The surface this nanobody covers lies on a MmcQ/YjbR family DNA-binding protein from Geodermatophilaceae. It combines a largely nonpolar patch, where an early loop meets the helices near the C-terminus, with the charged tail that follows.

Target sequence: MDVDAAAAAALALPGVTEADHHGRRSFRVGGGKVLATVPADGVLNVLVGEDLAHAVSAQPGVELLWWGQKLSGVRVELALVDAALLDELLQDAWARRAPAALRRPEP

Starting nanobody: QLQLVESGGGLVQAGGSMRLSCAASGSISGQLMGWHRQAPGKQRELVAAIFRSITIYDDSVKGRFTISRDNTKNTVYLQMNSLKVEDTAVYYCARYNLTPTGVDYYWGQGTQVTVSS

Modelled complex:
Amino acid sequence: MDVDAAAAAALALPGVTEADHHGRRSFRVGGGKVLATVPADGVLNVLVGEDLAHAVSAQPGVELLWWGQKLSGVRVELALVDAALLDELLQDAWARRAPAALRRPEP
Amino acid sequence: QLQLVESGGGLVQAGGSMRLSCAASGSISGQLMGWHRQAPGKQRELVAAIFRSITIYDDSVKGRFTISRDNTKNTVYLQMNSLKVEDTAVYYCARYNLTPTGVDYYWGQGTQVTVSS
């Protein structure tokens, strides 16, 4: 799949919006927490939990994403990844951030 | 405007079970729905939420409470098991609209749950 198809999948999740992140596309929940970024053409970083990242790291188009010594999620090659797996990754990243969004006070 | 009506609250002994229902006036398909609760002197807090097959639970209720929905009846449920006195609160059904600046909540009237020791 291409980046626009991956973006559509992310934007279908409740409260997900697209914003710029250092000149690249990013996807955020409730305007705050980043769940995914586009670091390069055909690539998506998805900020999933460590257990899921390890569980899927052997799948086609998936590798671990490290920030220093911290495992921050997975790096996804969109041409190689299974579409159902990408949906699972995006849903995990969303579900980990949704509780904080739902605890925000009413304006 | 979607209207939400909660039912099923009441008095229950600790260790007991209770099922809350939230009837919506229209379709809940594709909506992010949930339950919050407000104990005396406390702020309203998240209990559980559901979007499609994805469920979210506050840590204080995980493993004891189950959120579910029936889209054909436009109803959201909260099954509460192994109830504790600290679960005593008014329980509110919600539909959420997550925005870049926050959350818009569409609340029901609430239903009282009282857990006695």

Residues are numbered sequentially along each chain, without an antibody numbering scheme. All structures and outcomes here come from computational predictions of the interface, not from measurements. Each candidate is built on and compared with the reference, the best design so far, which is initially the starting nanobody.

## Candidate 1: Y105L

Binding after Y105L is predicted to be weaker. In the binder's CDR3, Y105 hydrogen-bonds to the backbone of target L102 and R104 and rests against target E106. Leucine has no hydroxyl, makes none of these bonds and only grazes E106. The lost attachment to the tail plausibly accounts for the decline, and the reference keeps Y105.

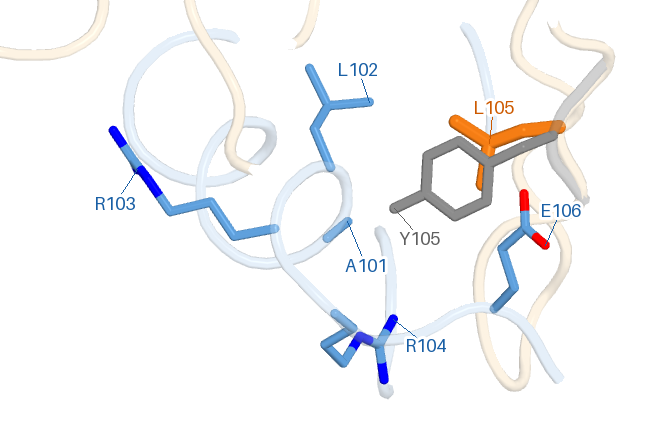
Y105L beside target L102, R104 and E106, with the old side chain in gray, the new one in orange and target residues in blue. These views use one predicted model apiece and draw its polar contacts as dashes; only those that persist from model to model count as bonds in the text.

## Candidate 2: I56S

The swap I56S is expected to leave the complex about as stable as before. In CDR2, I56 lies against target W94 and P99. Serine keeps the P99 contact and exchanges W94 for a hydrogen bond to the backbone of target A95, while binder L32 and L46 lose touch with target P14 and R103, respectively. The new bond may offset the lost packing. The swap is not carried forward.

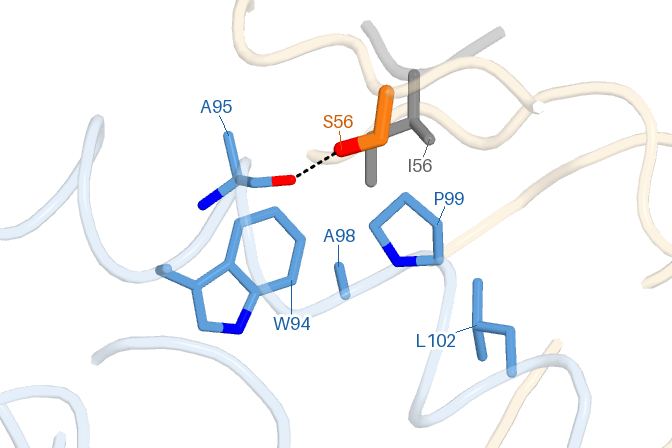
I56S with target W94, A95 and P99.

## Candidate 3: F51S

The predicted outcome of F51S is a greatly destabilized complex. The CDR2 phenylalanine covers L13 and P14 in the target's early loop, and with serine the binder cannot be placed reliably on the target. A small polar group is probably a poor cover for this nonpolar surface, although there are no new contacts to inspect. F51 stays.

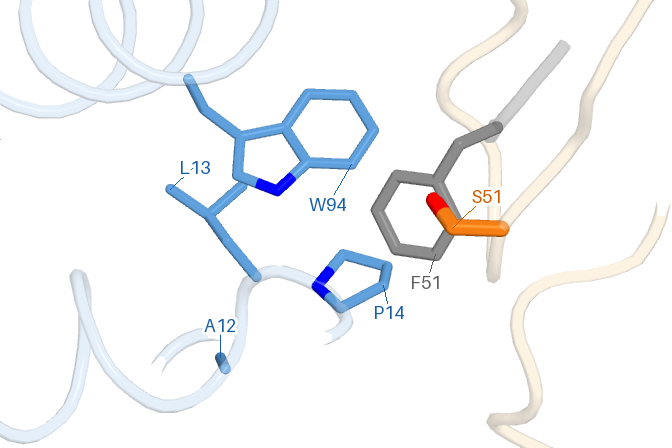
F51S with target L13, P14 and W94.

## Candidate 4: Y96F and L98Y

Taken together, Y96F and L98Y are a predicted setback. Both sit in CDR3. F96 meets target L102 as the tyrosine does, while Y98 spreads beyond leucine's contact with target G15 to reach P14, V29, G30, A101 and L102. Binder H36 gains a hydrogen bond to the target L102 backbone, but the bonds from binder Y105 to target R104 and from binder W107 to target E106 disappear. The added bulk may disturb the fit along the tail, though neither swap is tested alone. Both are dropped.

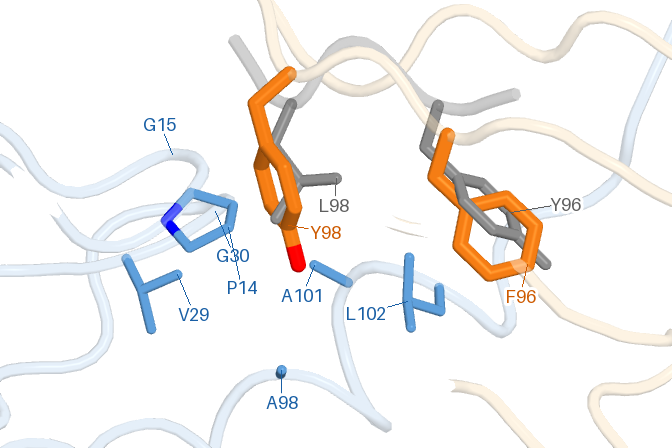
L98Y and Y96F with target P14, G15, V29 and L102.

## Candidate 5: I54N and D58E

The binder is altered by I54N and D58E, both in CDR2, and its modelled grip loosens. I54 leans on Q91 and W94 in a target helix, whereas asparagine hydrogen-bonds to Q91 and gives up W94. Binder E58 preserves the aspartate's salt bridge to target R103. Nearby, binder F51 picks up target W94 and binder L32 loses target P14. Reduced nonpolar contact at position 54 is a possible cause, but the longer acid may contribute. The reference is unchanged.

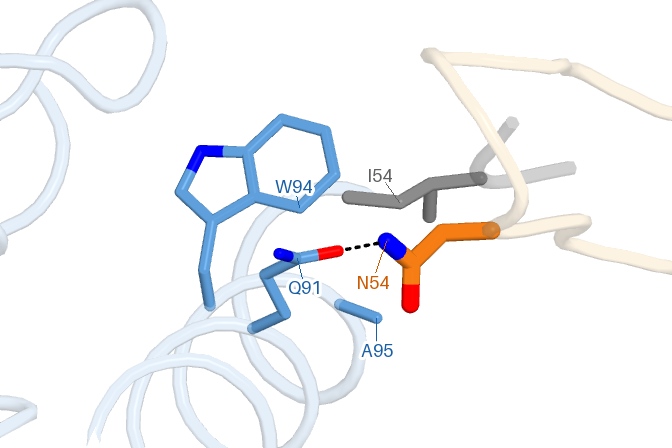
I54N with target Q91, W94 and A95.

## Candidate 6: S53T

According to the structural model, S53T leaves binding essentially unaffected. Neither serine nor threonine makes a lasting target contact from this CDR2 position, so the added methyl group presumably has nothing to engage. The reference keeps S53.

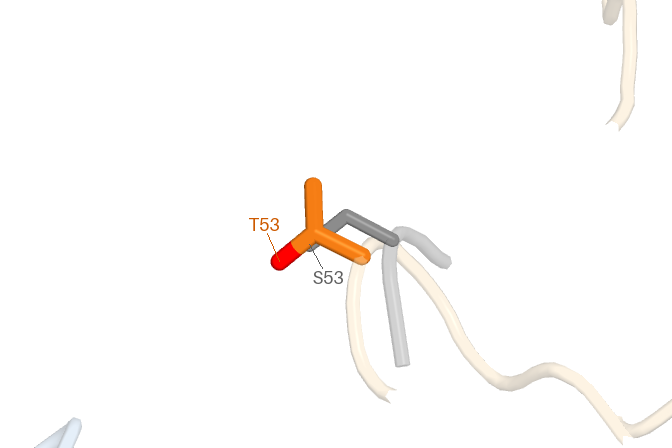
S53T on the binder, with no target residue near enough to be drawn.

## Candidate 7: P100Y and Y105V

Predicted binding after the CDR3 swaps P100Y and Y105V is about the same. Binder position 100 only skims the target around T17 and G31 with either side chain. V105 gives up the tyrosine's hydrogen bonds and packing along the tail, and binder W107 loses its bond to target E106. The contacts do not explain why this is tolerated when Y105L is not, so Y105 cannot be called indispensable. Neither swap is kept.

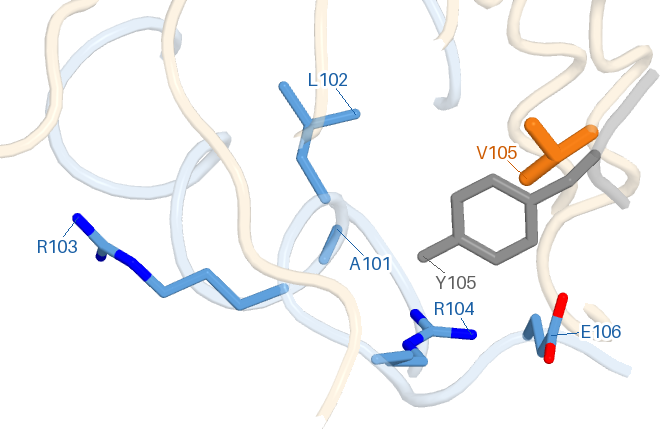
Y105V with target L102, R104 and E106.

## Candidate 8: F51M and Y96Q

The pair F51M and Y96Q is expected to weaken the complex severely. It removes the CDR2 ring that covers target L13 and P14 and the CDR3 ring that meets target L102, and no dependable bound arrangement emerges. Flexible or polar replacements may fit this nonpolar patch poorly, but their separate effects are unknown. Both aromatic residues stay.

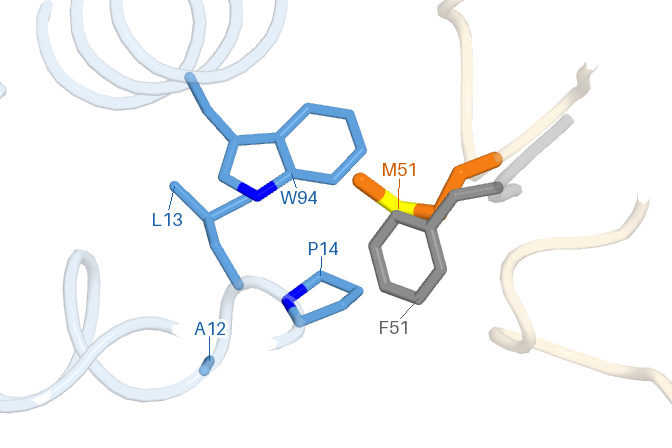
F51M with target L13, P14 and W94.

## Candidate 9: I54Y and Y96F

The computed outcome of I54Y with Y96F is a less stable complex. In CDR2, Y54 keeps target Q91 and reaches D92 and A95 but leaves W94, which binder F51 now touches. In CDR3, F96 still meets target L102. As with asparagine, losing W94 from position 54 accompanies a decline. However, Y96F also appears in candidate 4, so the missing hydroxyl could matter too. Neither swap is adopted.

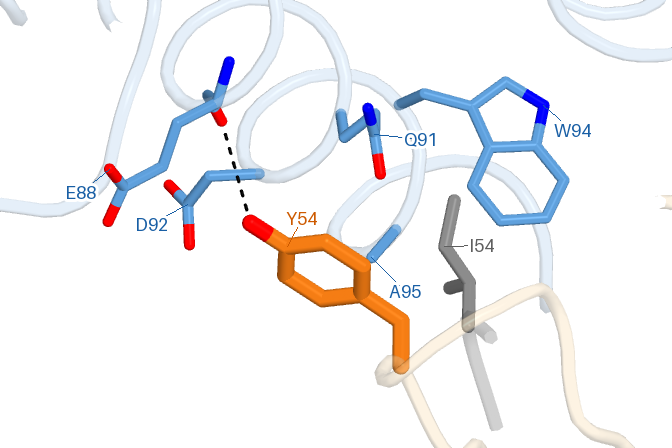
I54Y with target Q91, D92, W94 and A95.

## Candidate 10: F51I

On its own, F51I amounts to a predicted setback. Isoleucine at this CDR2 position holds target P14 and exchanges L13 for W94. Binder H36 and V103 gain contacts with target L102, as does binder Y105 with target P105, but binder L32 loses target P14 and binder W107 loses its bond to target E106. The penalty is milder than with serine, suggesting that nonpolar character helps and the broad ring fits better still. F51 is retained.

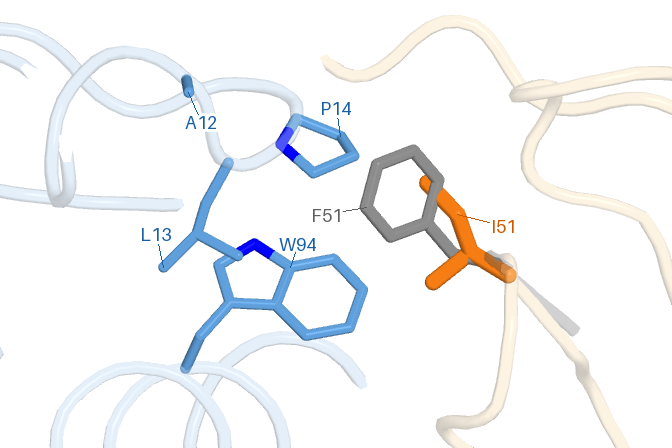
F51I with target L13, P14 and W94.

## Candidate 11: D104Y

The binder is altered by D104Y, and its predicted grip tightens. The CDR3 aspartate has no persistent partner, whereas tyrosine lies against the target's terminal P107. Binder V103 now meets target R104, and binder Y105 gains a backbone hydrogen bond to target E106 as binder W107 loses its bond there. Aromatic rings pair well with proline, and removing a negative charge near E106 may also help. This candidate becomes the reference.

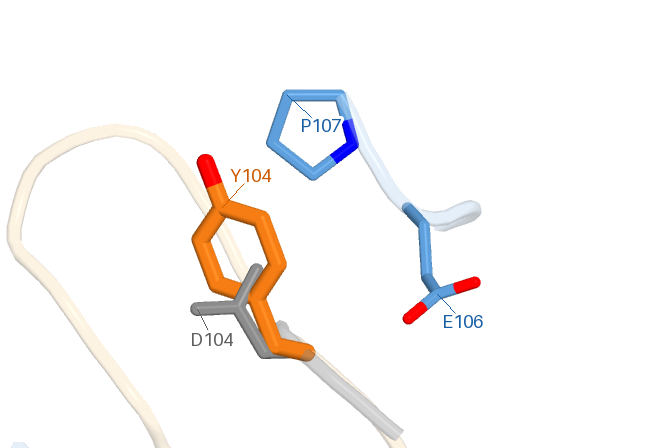
D104Y with target E106 and P107.

## Candidate 12: L32M and V103W

According to the structural model, L32M with V103W sharply decreases binding. In CDR1, methionine keeps leucine's contacts with target P14, W94 and L102. In CDR3, valine touches target R104, while tryptophan reaches instead to G15, V29, G30, A101 and L102. Binder Y105 loses its backbone bond to target E106, and binder L46 parts from target R103. The large ring may gain its contacts at the tail's expense, though L32M could share the blame. Both swaps are discarded.

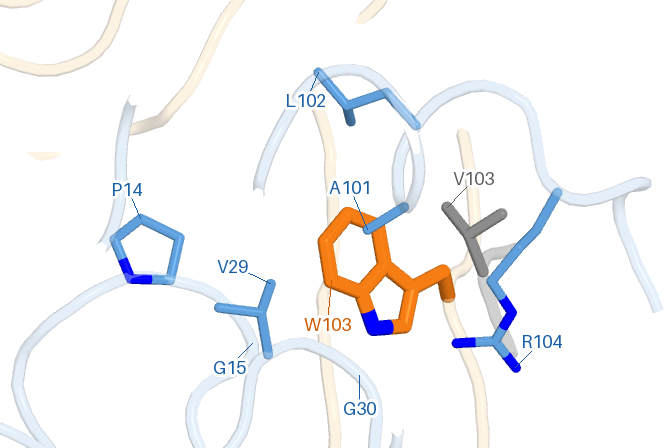
V103W with target G15, V29, G30, L102 and R104.

## Candidate 13: L32F and Y104M

Binding after L32F and Y104M is computed to be weaker. In CDR1, F32 touches the same target residues as leucine, but in CDR3, M104 no longer holds target P107. Binder V103 shifts from target R104 to L102, and binder Y105 loses its bond to the target R104 backbone. This fits a role for a ring at binder position 104, without excluding crowding by F32. The reference keeps L32 and Y104.

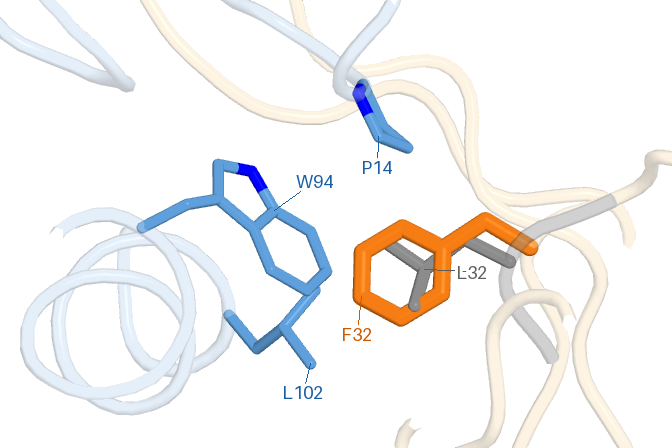
L32F with target P14, W94 and L102.

## Candidate 14: T99I and Y104H

The CDR3 swaps T99I and Y104H are expected to strengthen the complex. T99 only brushes target G30 and G31, whereas I99 rests on target P107 and makes a backbone hydrogen bond to target R104. H104 preserves the ring contact with P107. Binder P100 and V103 gain backbone bonds to target R104 and P105, respectively, and binder I56 reaches target A98. The loop appears to settle along the tail, although neither swap can take the credit alone. Both enter the reference.

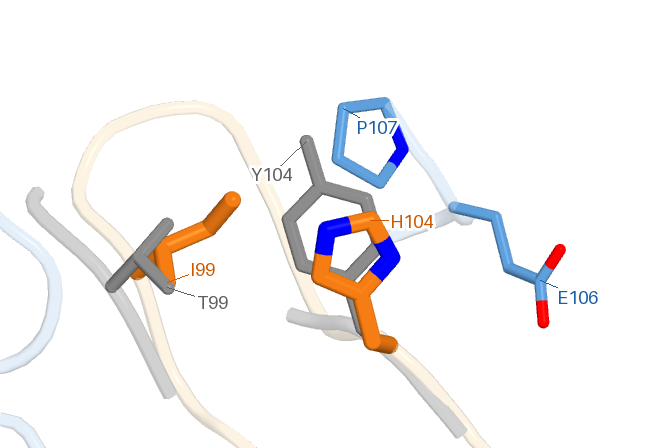
T99I and Y104H with target E106 and P107.

## Candidate 15: I99Y and T101M

The modelled outcome of I99Y and T101M is a destabilized complex. In CDR3, Y99 loses isoleucine's hold on target P107 and its backbone bond to target R104, while position 101 stays marginal with either residue. Binder P100 moves from target R104 toward T17 and G31, and binder V103 loses its bond to target P105. The loop seems to peel away from the tail, so the reference keeps I99 and T101.

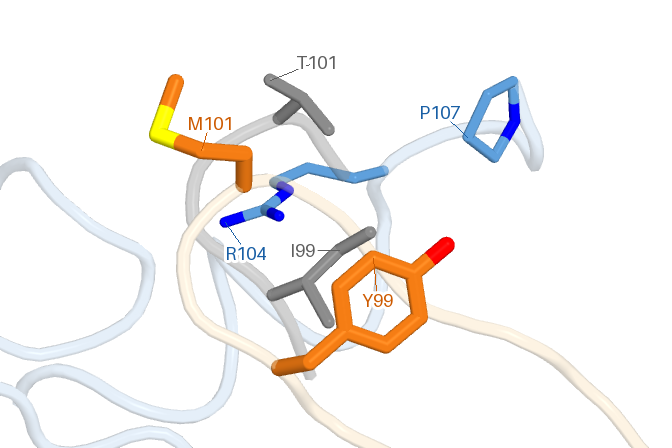
I99Y and T101M with target R104 and P107.

## Candidate 16: I56V and L98I

In sum, I56V and L98I are a predicted improvement. In CDR2, the smaller valine keeps target P99 and touches A95 in place of W94 and A98. In CDR3, I98 meets target G15 and L102 just as leucine does in the reference. These β-branched side chains may fit the nonpolar surface more comfortably, but the contacts offer no clear explanation. Both swaps are carried forward.

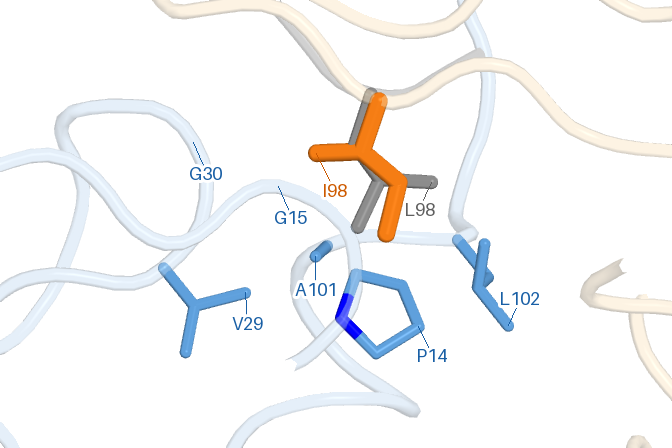
L98I with target P14, G15 and L102.

## Candidate 17: I54T and V103M

With I54T and V103M in the binder, its predicted grip loosens greatly. In CDR2, threonine keeps target W94 and replaces packing against Q91 with a hydrogen bond. In CDR3, methionine settles on target L102, whereas valine lightly borders A101 and the tail. Binder L32 and I98 both lose target L102, with I98 gaining target P14 and A101. Methionine may displace its neighbours, though the polar swap could also be costly. Neither is kept.

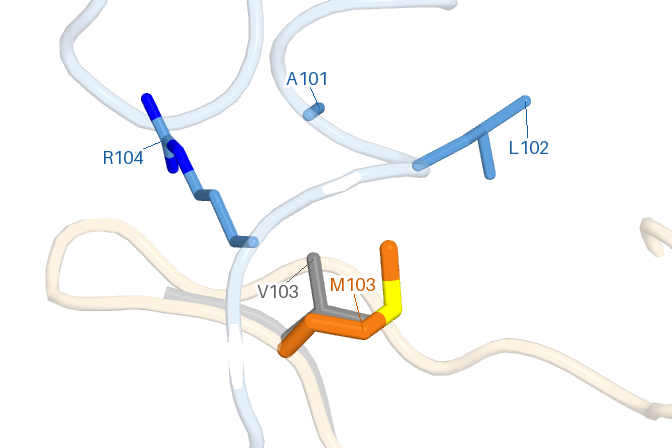
V103M with target A101, L102 and R104.

## Candidate 18: L32I and I54P

According to the structural model, L32I with I54P greatly decreases binding. In the reference, L32 of CDR1 spans target P14, W94 and L102, and I54 of CDR2 covers target Q91 and W94. After the swaps, the binder's placement is too uncertain to read. Proline could distort CDR2, and isoleucine's branching could spoil the fit in CDR1. The reference stands.

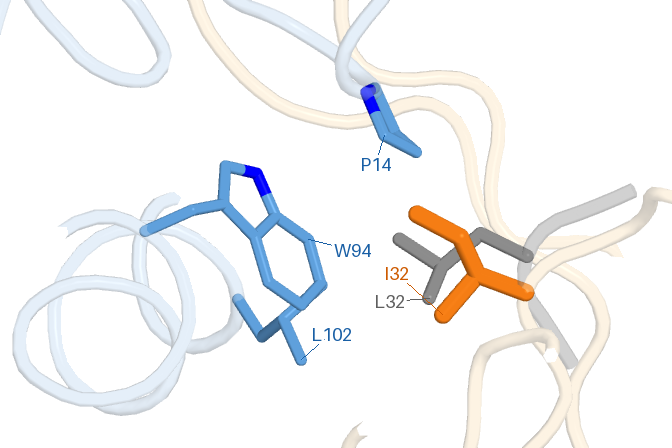
L32I with target P14, W94 and L102.

## The resulting design and the target's preferences

The best design is candidate 16, which differs from the start by I56V, L98I, T99I and D104H. It is predicted to bind far better than the starting nanobody, with a confidently modelled interface.

Final sequence: QLQLVESGGGLVQAGGSMRLSCAASGSISGQLMGWHRQAPGKQRELVAAIFRSITVYDDSVKGRFTISRDNTKNTVYLQMNSLKVEDTAVYYCARYNIIPTGVHYYWGQGTQVTVSS

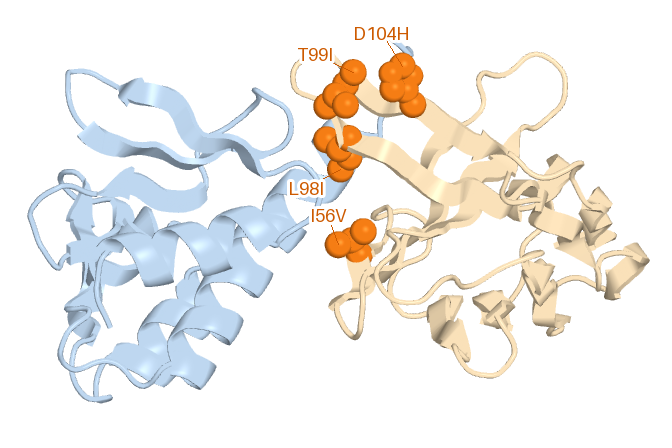
The whole final complex, with the target in pale blue, the binder in pale orange and side chains that differ from the start as orange spheres.

The predictions favor closely fitting nonpolar cover over target P14, W94, P99 and L102. On the binder, that means leucines at 32 and 46, aromatic rings at 51 and 96, and compact branched side chains at 54, 56 and 98.

Along the tail, they favor a ring at binder position 104 against target P107. Binder Y105, bonded to target L102 and E106, is worth keeping, although one paired swap tolerates its loss. Binder I99 is favored alongside H104, but its tail contacts do not persist in the final model.

The predictions argue against shrinking binder F51. On the less certain evidence of paired swaps, they also disfavor replacing binder L32, I54 or Y96, or adding bulk at 98, 99 or 103, even when the larger side chain reaches more of the target.